Biochemist: The target is a bacterial DUF4864 domain-containing protein: MKKIFYITLLILFSFNLKAEMIKPDPSISPIDVILIQLKALQINNTPFIDAGIEQTWEFAHPNNRVYTGPLDNFIRMIKNPSYSMMIDHLEHNIIPVQEQENSSYYFVELTDINGKKFGFEWTVEKVTENGEFKDCWMTVGVSTPMPLSQAS

The starting design is a 72-residue minibinder: MKKRVVVFTGDDEKANEKYKKRLEEKGVEVLLRPNATLEEKIEIAKEYPDYKVMFLNPPYERSVQIIERLVQ

The two are predicted to dock like this:
């Protein structure tokens, strides 16, 4: 009885971690895609190590995944100095620049954990190809950071 | 909309010319804006609302292939 209970608990725990990820859905707006990704990165290690990066990956456009995947490679990419300031960052602001039928362009202001400010160009595209992600908005590109802070 | 892009890129003139021509050969109208500041990018994107904003960055083959897939 105790051994069966322990195995059942482990399965439920693992399944719950996976089931709590937000998935792409046609009802999710392009600005909300960015918001989901940024909010998850703010608490990157909750509920598990790199959960925020995995949530970010859930919304990576198929045309981007060809170059940034698999997930292990994506995790290494986000932890690179070009993007690591997003991990556990303090605040962000999403500024719409251009919103079109299948393409949207945003500027993101981000304050990292040390109070330094960065700008990012963020593009989100609607998937038009048949398949799992059809009609879903997904992030196709994020620029390298533009330092905005003059703090010393 | 027709296949119209504004492409923000850096100062690699040879790459810029090569990949602009490649996109034009596929019937894409390309407005190339090298070395635009953030303020210029925002202003240009608003001035040309019928142009899709694209970025051309190293590695250039990956970057241009993404553009080609998105402009269909």
């Amino acid at each position: 009885m105790k051994k069966i209970f322990y195995i059942t608990l482990l399965i439920l725990f693992s399944f719950n971690l996976k089931a709590e990820m937000i998935k792409p859905d046609p009802s999710i707006s392009p600005i909300d895609v960015i918001l989901i990704q940024l909010k998850a990165l703010q608490i990157n290690n909750t509920p598990f190590i790199d959960a925020g990066i995995e949530q970010t990956w859930e919304f990576a456009h198929p045309n981007n995944r060809v170059y940034t995947g698999p997930l292990d490679n994506f995790i290494r990419m986000i932890k690179n100095p070009s993007y690591s300031m997003m991990i556990d960052h303090l605040e962000h602001n999403i500024i719409p620049v251009q919103e079109q039928e299948n393409s949207s362009y945003y500027f993101v202001e981000l304050t990292d954990i040390n109070g330094k400010k960065f700008g990012f160009e963020w593009t989100v595209e609607k998937v038009t190809e048949n398949g799992e992600f059809k009609d879903c908005w997904m992030t196709v590109g994020v620029s390298t950071p533009m330092p905005l802070s003059q703090a010393s | 909309m027709k296949k119209r892009v504004v492409v923000f890129t850096g100062d690699d003139e040879k790459a810029n010319e090569k990949y602009k021509k490649r996109l034009e050969e596929k019937g894409v109208e390309v407005l190339l804006r090298p070395n635009a500041t953030l303020e210029e990018k925002i202003e240009i994107a608003k001035e040309y609302p019928d142009y899709k904003v694209m970025f051309l960055n190293p590695p250039y083959e990956r970057s241009v292939q993404i553009i080609e897939r998105l402009v269909q």

How does it sit?

Structural biologist: The binder's second helix and third strand lie against the target's strands around V97, Y105 and F107, while its third helix meets target N63 and Y67. Binder K41 and K52 form salt bridges with target E121 and E125, respectively. Every structure and binding verdict here is a prediction from modelling, not a measurement.

Biochemist: What does F to Y at position 55 do?

Structural biologist: It is predicted to be harmful. On the binder's third strand, F55 rests against target Y105 and E121, and the tyrosine variant has no reliable placement. The added hydroxyl may be hard to accommodate there.

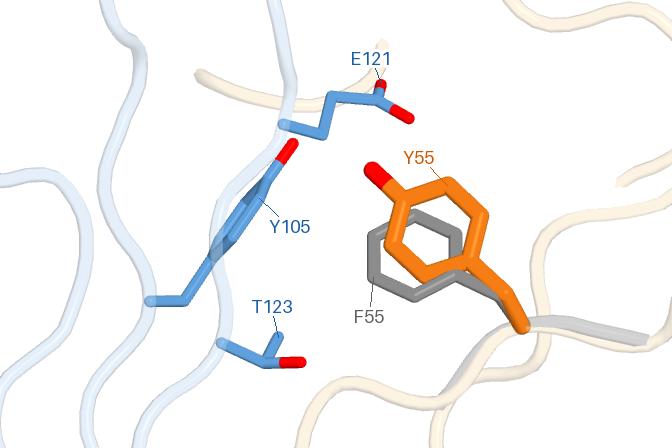
F to Y at position 55, overlaid on the earlier pose near target Y105, E121 and T123, with the old side chain gray, the new one orange and target residues blue. Dashes in these pictures mark polar contacts in a single prediction; some don't hold up in repeat predictions, and the text doesn't count them.

Biochemist: And L to I at position 31 with M to N at position 54?

Structural biologist: This variant is predicted to bind far better and becomes the running best. Position 31, on the second strand, has no steady target contact either way, and position 54 loses a faint touch on target E125. Elsewhere, binder F8 reaches target Y105, while F55 leaves it and gains target G141 and V142. That repacking may explain the gain, but neither edit can be credited alone.

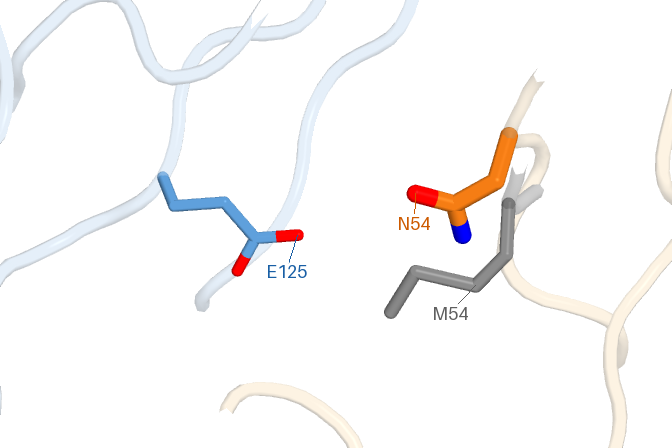
M to N at position 54, near target E125.

Biochemist: What about A to T at position 45 with F to G at position 55?

Structural biologist: The pair is predicted to be strongly deleterious, with no dependable pose. Binder A45, on the second helix, grazes target V97 and Q98, while F55 now spans target E121, T123 and G141 through S143. Removing that ring probably leaves a cavity, though threonine may contribute.

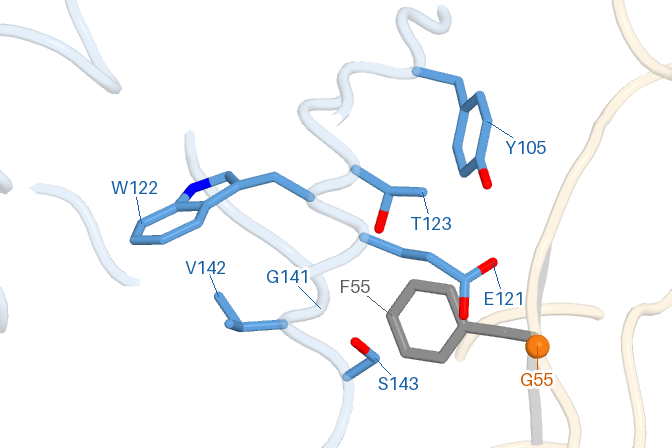
F to G at position 55, overlaid on the earlier pose near target E121, T123, G141 and V142.

Biochemist: Q to L at position 65 with L to Q at position 70?

Structural biologist: That underperforms badly in silico, and its placement is uncertain. On the third helix, binder Q65 hydrogen-bonds to target Y67, which a leucine side chain cannot do. Glutamine also puts a polar group where L70 meets target E125 and V140. Either could matter.

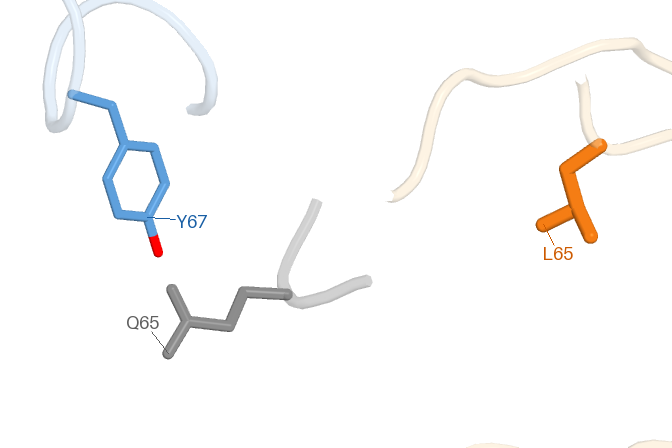
Q to L at position 65, overlaid on the earlier pose beside target Y67.

Biochemist: How does V to L at position 64 fare?

Structural biologist: It is predicted to bind far worse, without a settled pose. Binder V64, on the third helix, makes no steady target contact, so the contacts don't explain this.

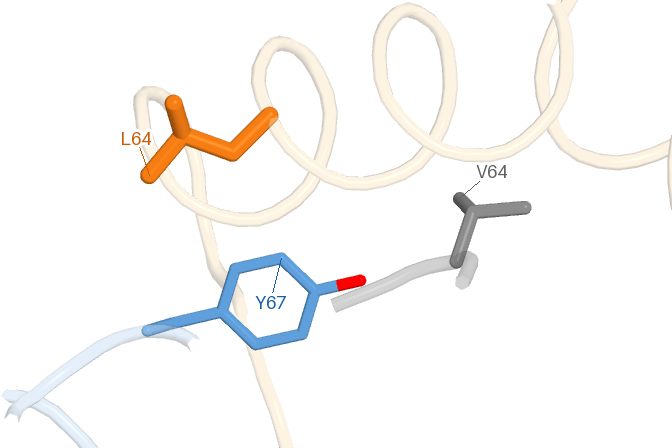
V to L at position 64, overlaid on the earlier pose near target Y67.

Biochemist: A to E at position 45 with Y to F at position 51?

Structural biologist: Together they are predicted to be very harmful, and the docking becomes unreliable. Binder Y51, in a loop, makes backbone hydrogen bonds to target Q98 and Q100, which phenylalanine could in principle keep. I suspect the larger, charged glutamate beside target V97, but the edits aren't separated.

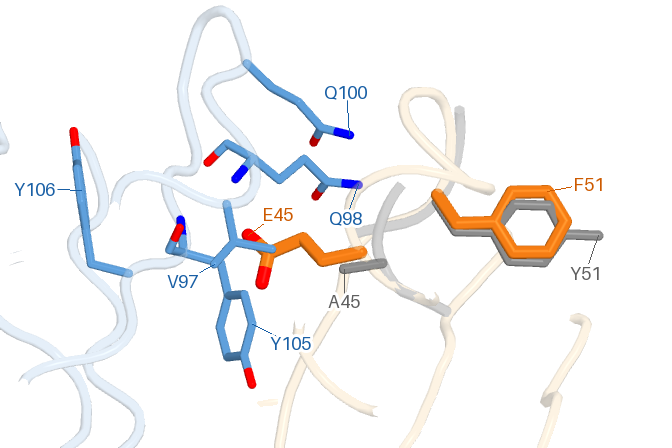
A to E at position 45 and Y to F at position 51, overlaid on the earlier pose near target V97, Q98 and Q100.

Biochemist: Y to R at position 51 with L to I at position 70?

Structural biologist: This variant underperforms in silico. It takes a different pose, in which binder position 51 loses its bonds to target Q98 and Q100, and position 70 leaves target E125 and V140. The new charge or the altered branching could be responsible.

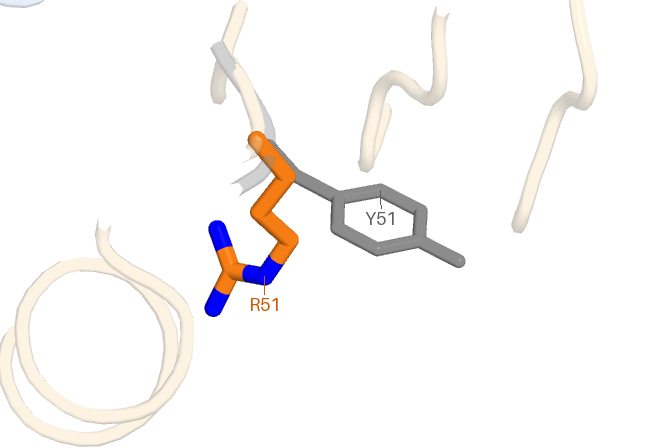
Y to R at position 51, with the old binder overlaid on the new pose and no target residue close enough to draw.

Biochemist: What happens with E to K at position 25?

Structural biologist: The charge reversal is predicted to be deleterious. Neither side chain at this first-helix position holds a target contact, yet binder K52 loses target S103 and its salt bridge to E125, and F55 loses target T123. The effect appears indirect.

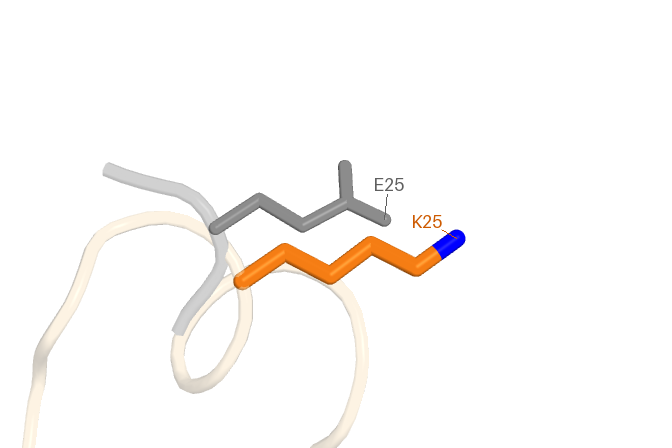
E to K at position 25, with no target residue close enough to draw.

Biochemist: And V to N at position 53?

Structural biologist: A large drop in binding is predicted, with no trustworthy pose. Binder V53, on the third strand, leans on target Y105. Asparagine probably offers that ring a poorer nonpolar surface, and it is less suited to a strand.

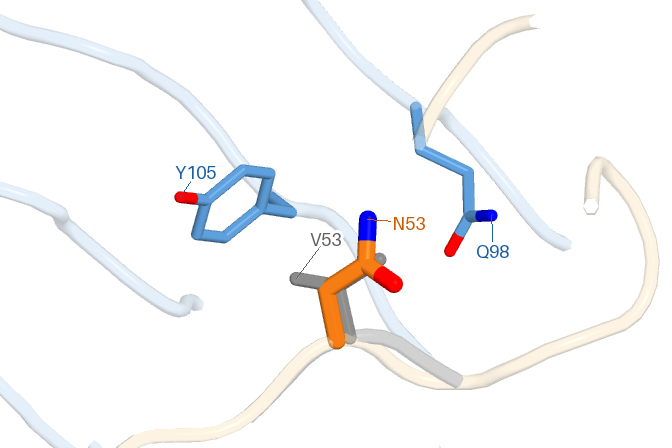
V to N at position 53, overlaid on the earlier pose near target Q98 and Y105.

Biochemist: Q to E at position 65 with R to H at position 69?

Structural biologist: The variant is predicted to bind much worse, and its position is unresolved. Binder Q65 and R69 hydrogen-bond to target Y67 and N63, respectively. Glutamate lacks the amide's donor and histidine lacks arginine's reach, so either bond could suffer.

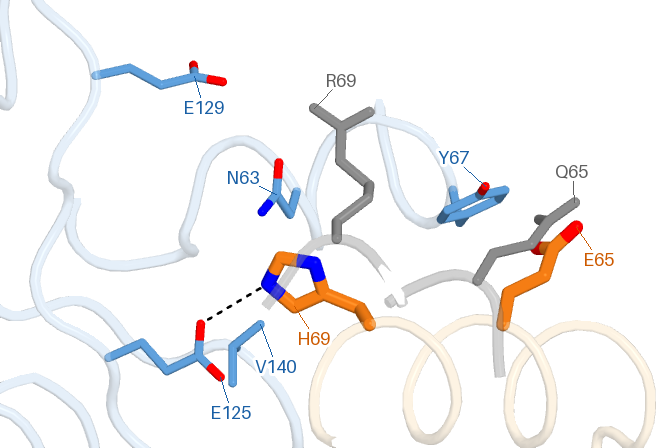
Q to E at position 65 and R to H at position 69, near target N63, Y67 and E125.

Biochemist: A to M at position 45 with N to M at position 57?

Structural biologist: These are predicted to be strongly harmful, leaving the pose in doubt. Binder N57, in a loop, touches target S143 and hydrogen-bonds to the backbone of target V142 and T144. Methionine cannot replace that amide, and at position 45 it may crowd target V97.

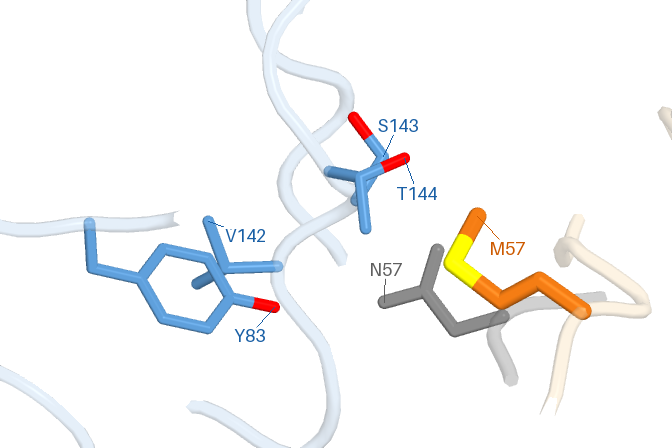
N to M at position 57, overlaid on the earlier pose near target V142, S143 and T144.

Biochemist: V to M at position 53 with L to A at position 70?

Structural biologist: This pair outperforms the running best in silico and replaces it. Binder M53 keeps target Y105 and also reaches Q98, while A70 gives up target V140 and only brushes N63 and E125. Methionine's flexible, nonpolar length plausibly helps, though the smaller alanine may also ease the fit.

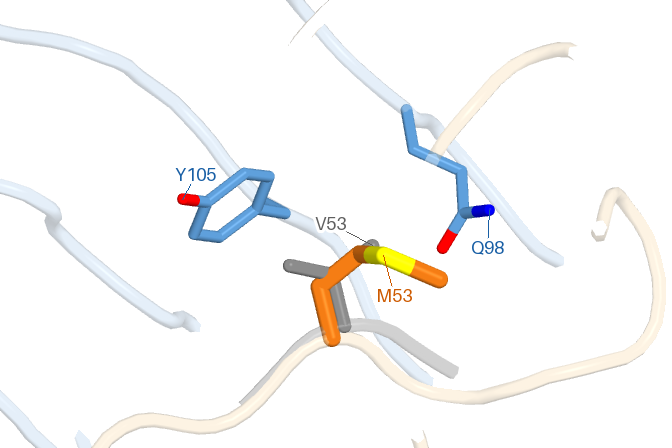
V to M at position 53, near target Q98 and Y105.

Biochemist: Then M to H at position 53?

Structural biologist: Histidine is predicted to be highly deleterious, and no clear pose emerges. A rigid, polar ring probably fits against target Q98 and Y105 less well than methionine, which agrees with the asparagine result.

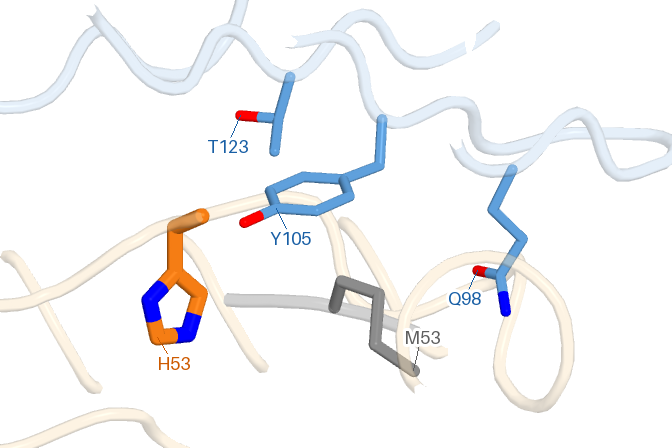
M to H at position 53, overlaid on the earlier pose near target Q98, Y105 and T123.

Biochemist: What about A to V at position 45?

Structural biologist: It underperforms severely in silico, with no credible placement. In the running best, binder A45 makes a backbone hydrogen bond to target Q98. Such a close approach probably leaves little room, consistent with the other larger side chains tried there.

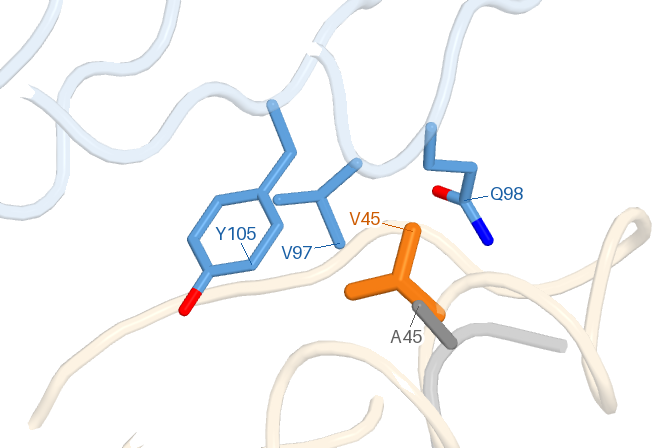
A to V at position 45, overlaid on the earlier pose near target V97, Q98 and Y105.

Biochemist: K to N at position 41 with R to L at position 69?

Structural biologist: Binding is predicted to be far worse, and the pose is uncertain. Binder K41, on the second helix, pairs with target E121, while R69 hydrogen-bonds to target N63 and lies against Y67. The replacements can supply neither the salt bridge nor that side-chain bond, but their shares of the loss are unknown.

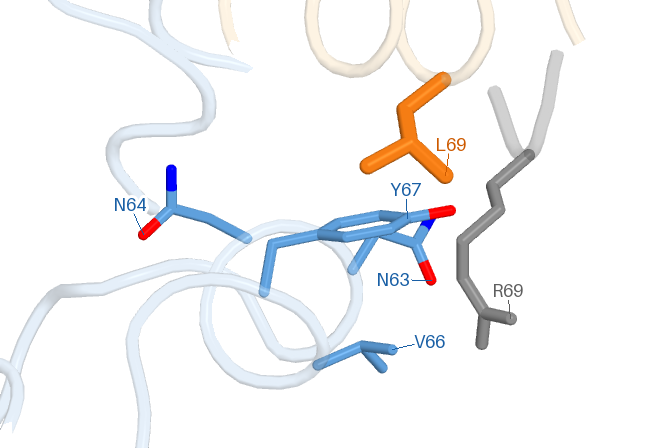
R to L at position 69, near target N63, V66 and Y67.

Biochemist: A to K at position 45 with K to Y at position 52?

Structural biologist: This is predicted to be very harmful, with no well-defined docking. Lysine probably crowds the approach to target Q98. Binder K52 rests on target S103, and a bulky, uncharged ring there may add to the problem.

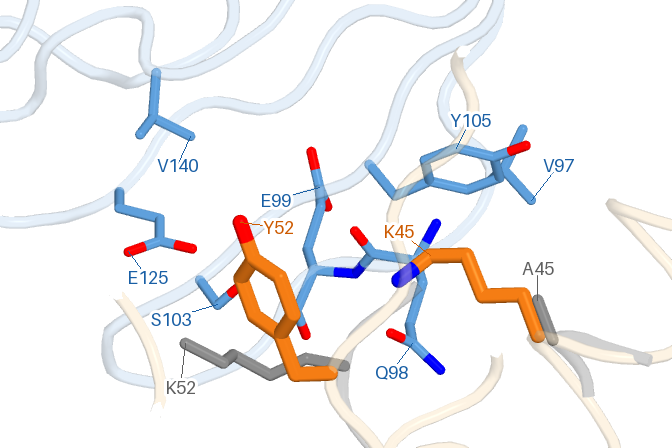
A to K at position 45 and K to Y at position 52, overlaid on the earlier pose near target Q98, S103 and E125.

Biochemist: I to A at position 42 with M to V at position 53?

Structural biologist: The variant underperforms by a wide margin in silico. The pose shifts, and binder position 42, on the second helix, trades target V97 for a glancing contact with F107. V53 keeps target Y105 but loses Q98. Both edits remove nonpolar surface, and since valine served in earlier designs, the alanine may matter considerably.

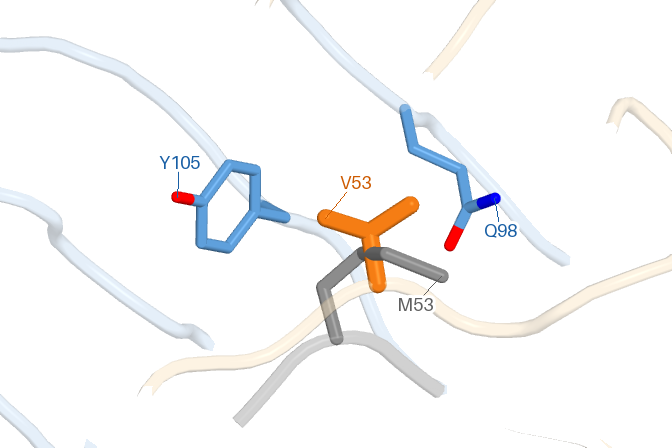
M to V at position 53, near target Q98 and Y105.

Biochemist: And N to M at position 54?

Structural biologist: Restoring methionine is predicted to be beneficial, making this the running best. Binder N54 has no steady target contact, whereas M54 lightly touches target Y105 and E125. That contact or better strand propensity may help. It also suggests asparagine wasn't the source of the earlier gain, although the background has changed.

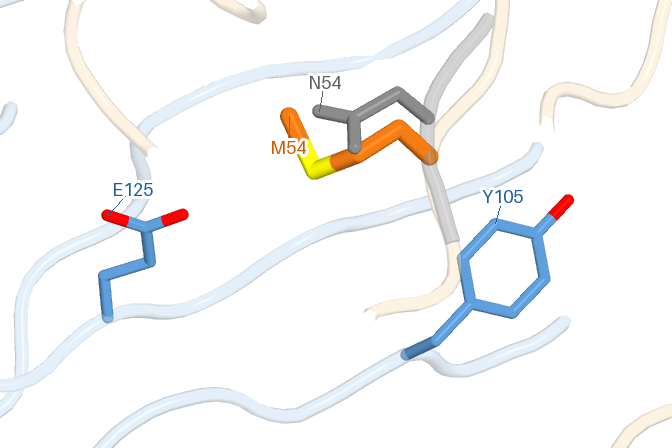
N to M at position 54, near target Y105 and E125.

Biochemist: Which design is best overall?

Structural biologist: That one, which is predicted to bind far better than the start, with a confidently modelled interface. It carries L to I at position 31, V to M at position 53 and L to A at position 70.

Its sequence is: MKKRVVVFTGDDEKANEKYKKRLEEKGVEVILRPNATLEEKIEIAKEYPDYKMMFLNPPYERSVQIIERAVQ

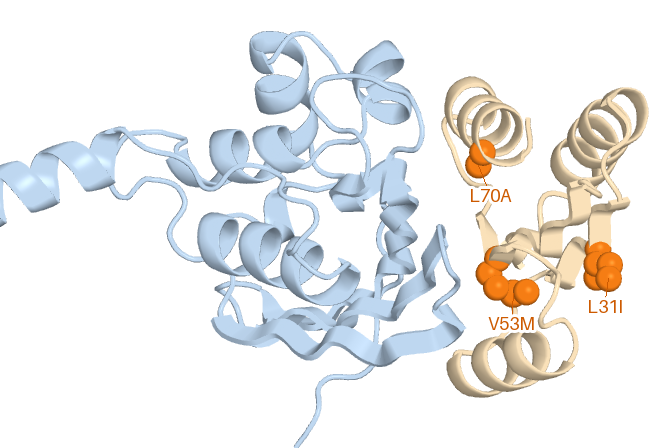
The final complex, with the target pale blue, the binder pale orange and side chains that differ from the start as orange spheres.

Biochemist: So what does this target want from a binder?

Structural biologist: The predictions favor a close fit to its strands. That means binder F55 over target T123, G141 and V142, a nonpolar side chain such as methionine at position 53 against target Y105, and methionine over asparagine at 54. Binder F8 and L38 add hydrophobic contacts, while alanine at 45 seems to leave room for the backbone bonds from binder P49, Y51 and M53 to target Q98 and Q100.

Around that core, they favor keeping binder K41 and K52 opposite target E121 and E125, N57 by target S143, and the hydrogen bonding of Q65 and R69 at target Y67, with I42 retained too. Evidence for those comes from paired edits. They disfavor bulk at 45, polar side chains at 53 and tyrosine at 55, and positions 25 and 64 show that even edits without a target contact can weaken predicted binding.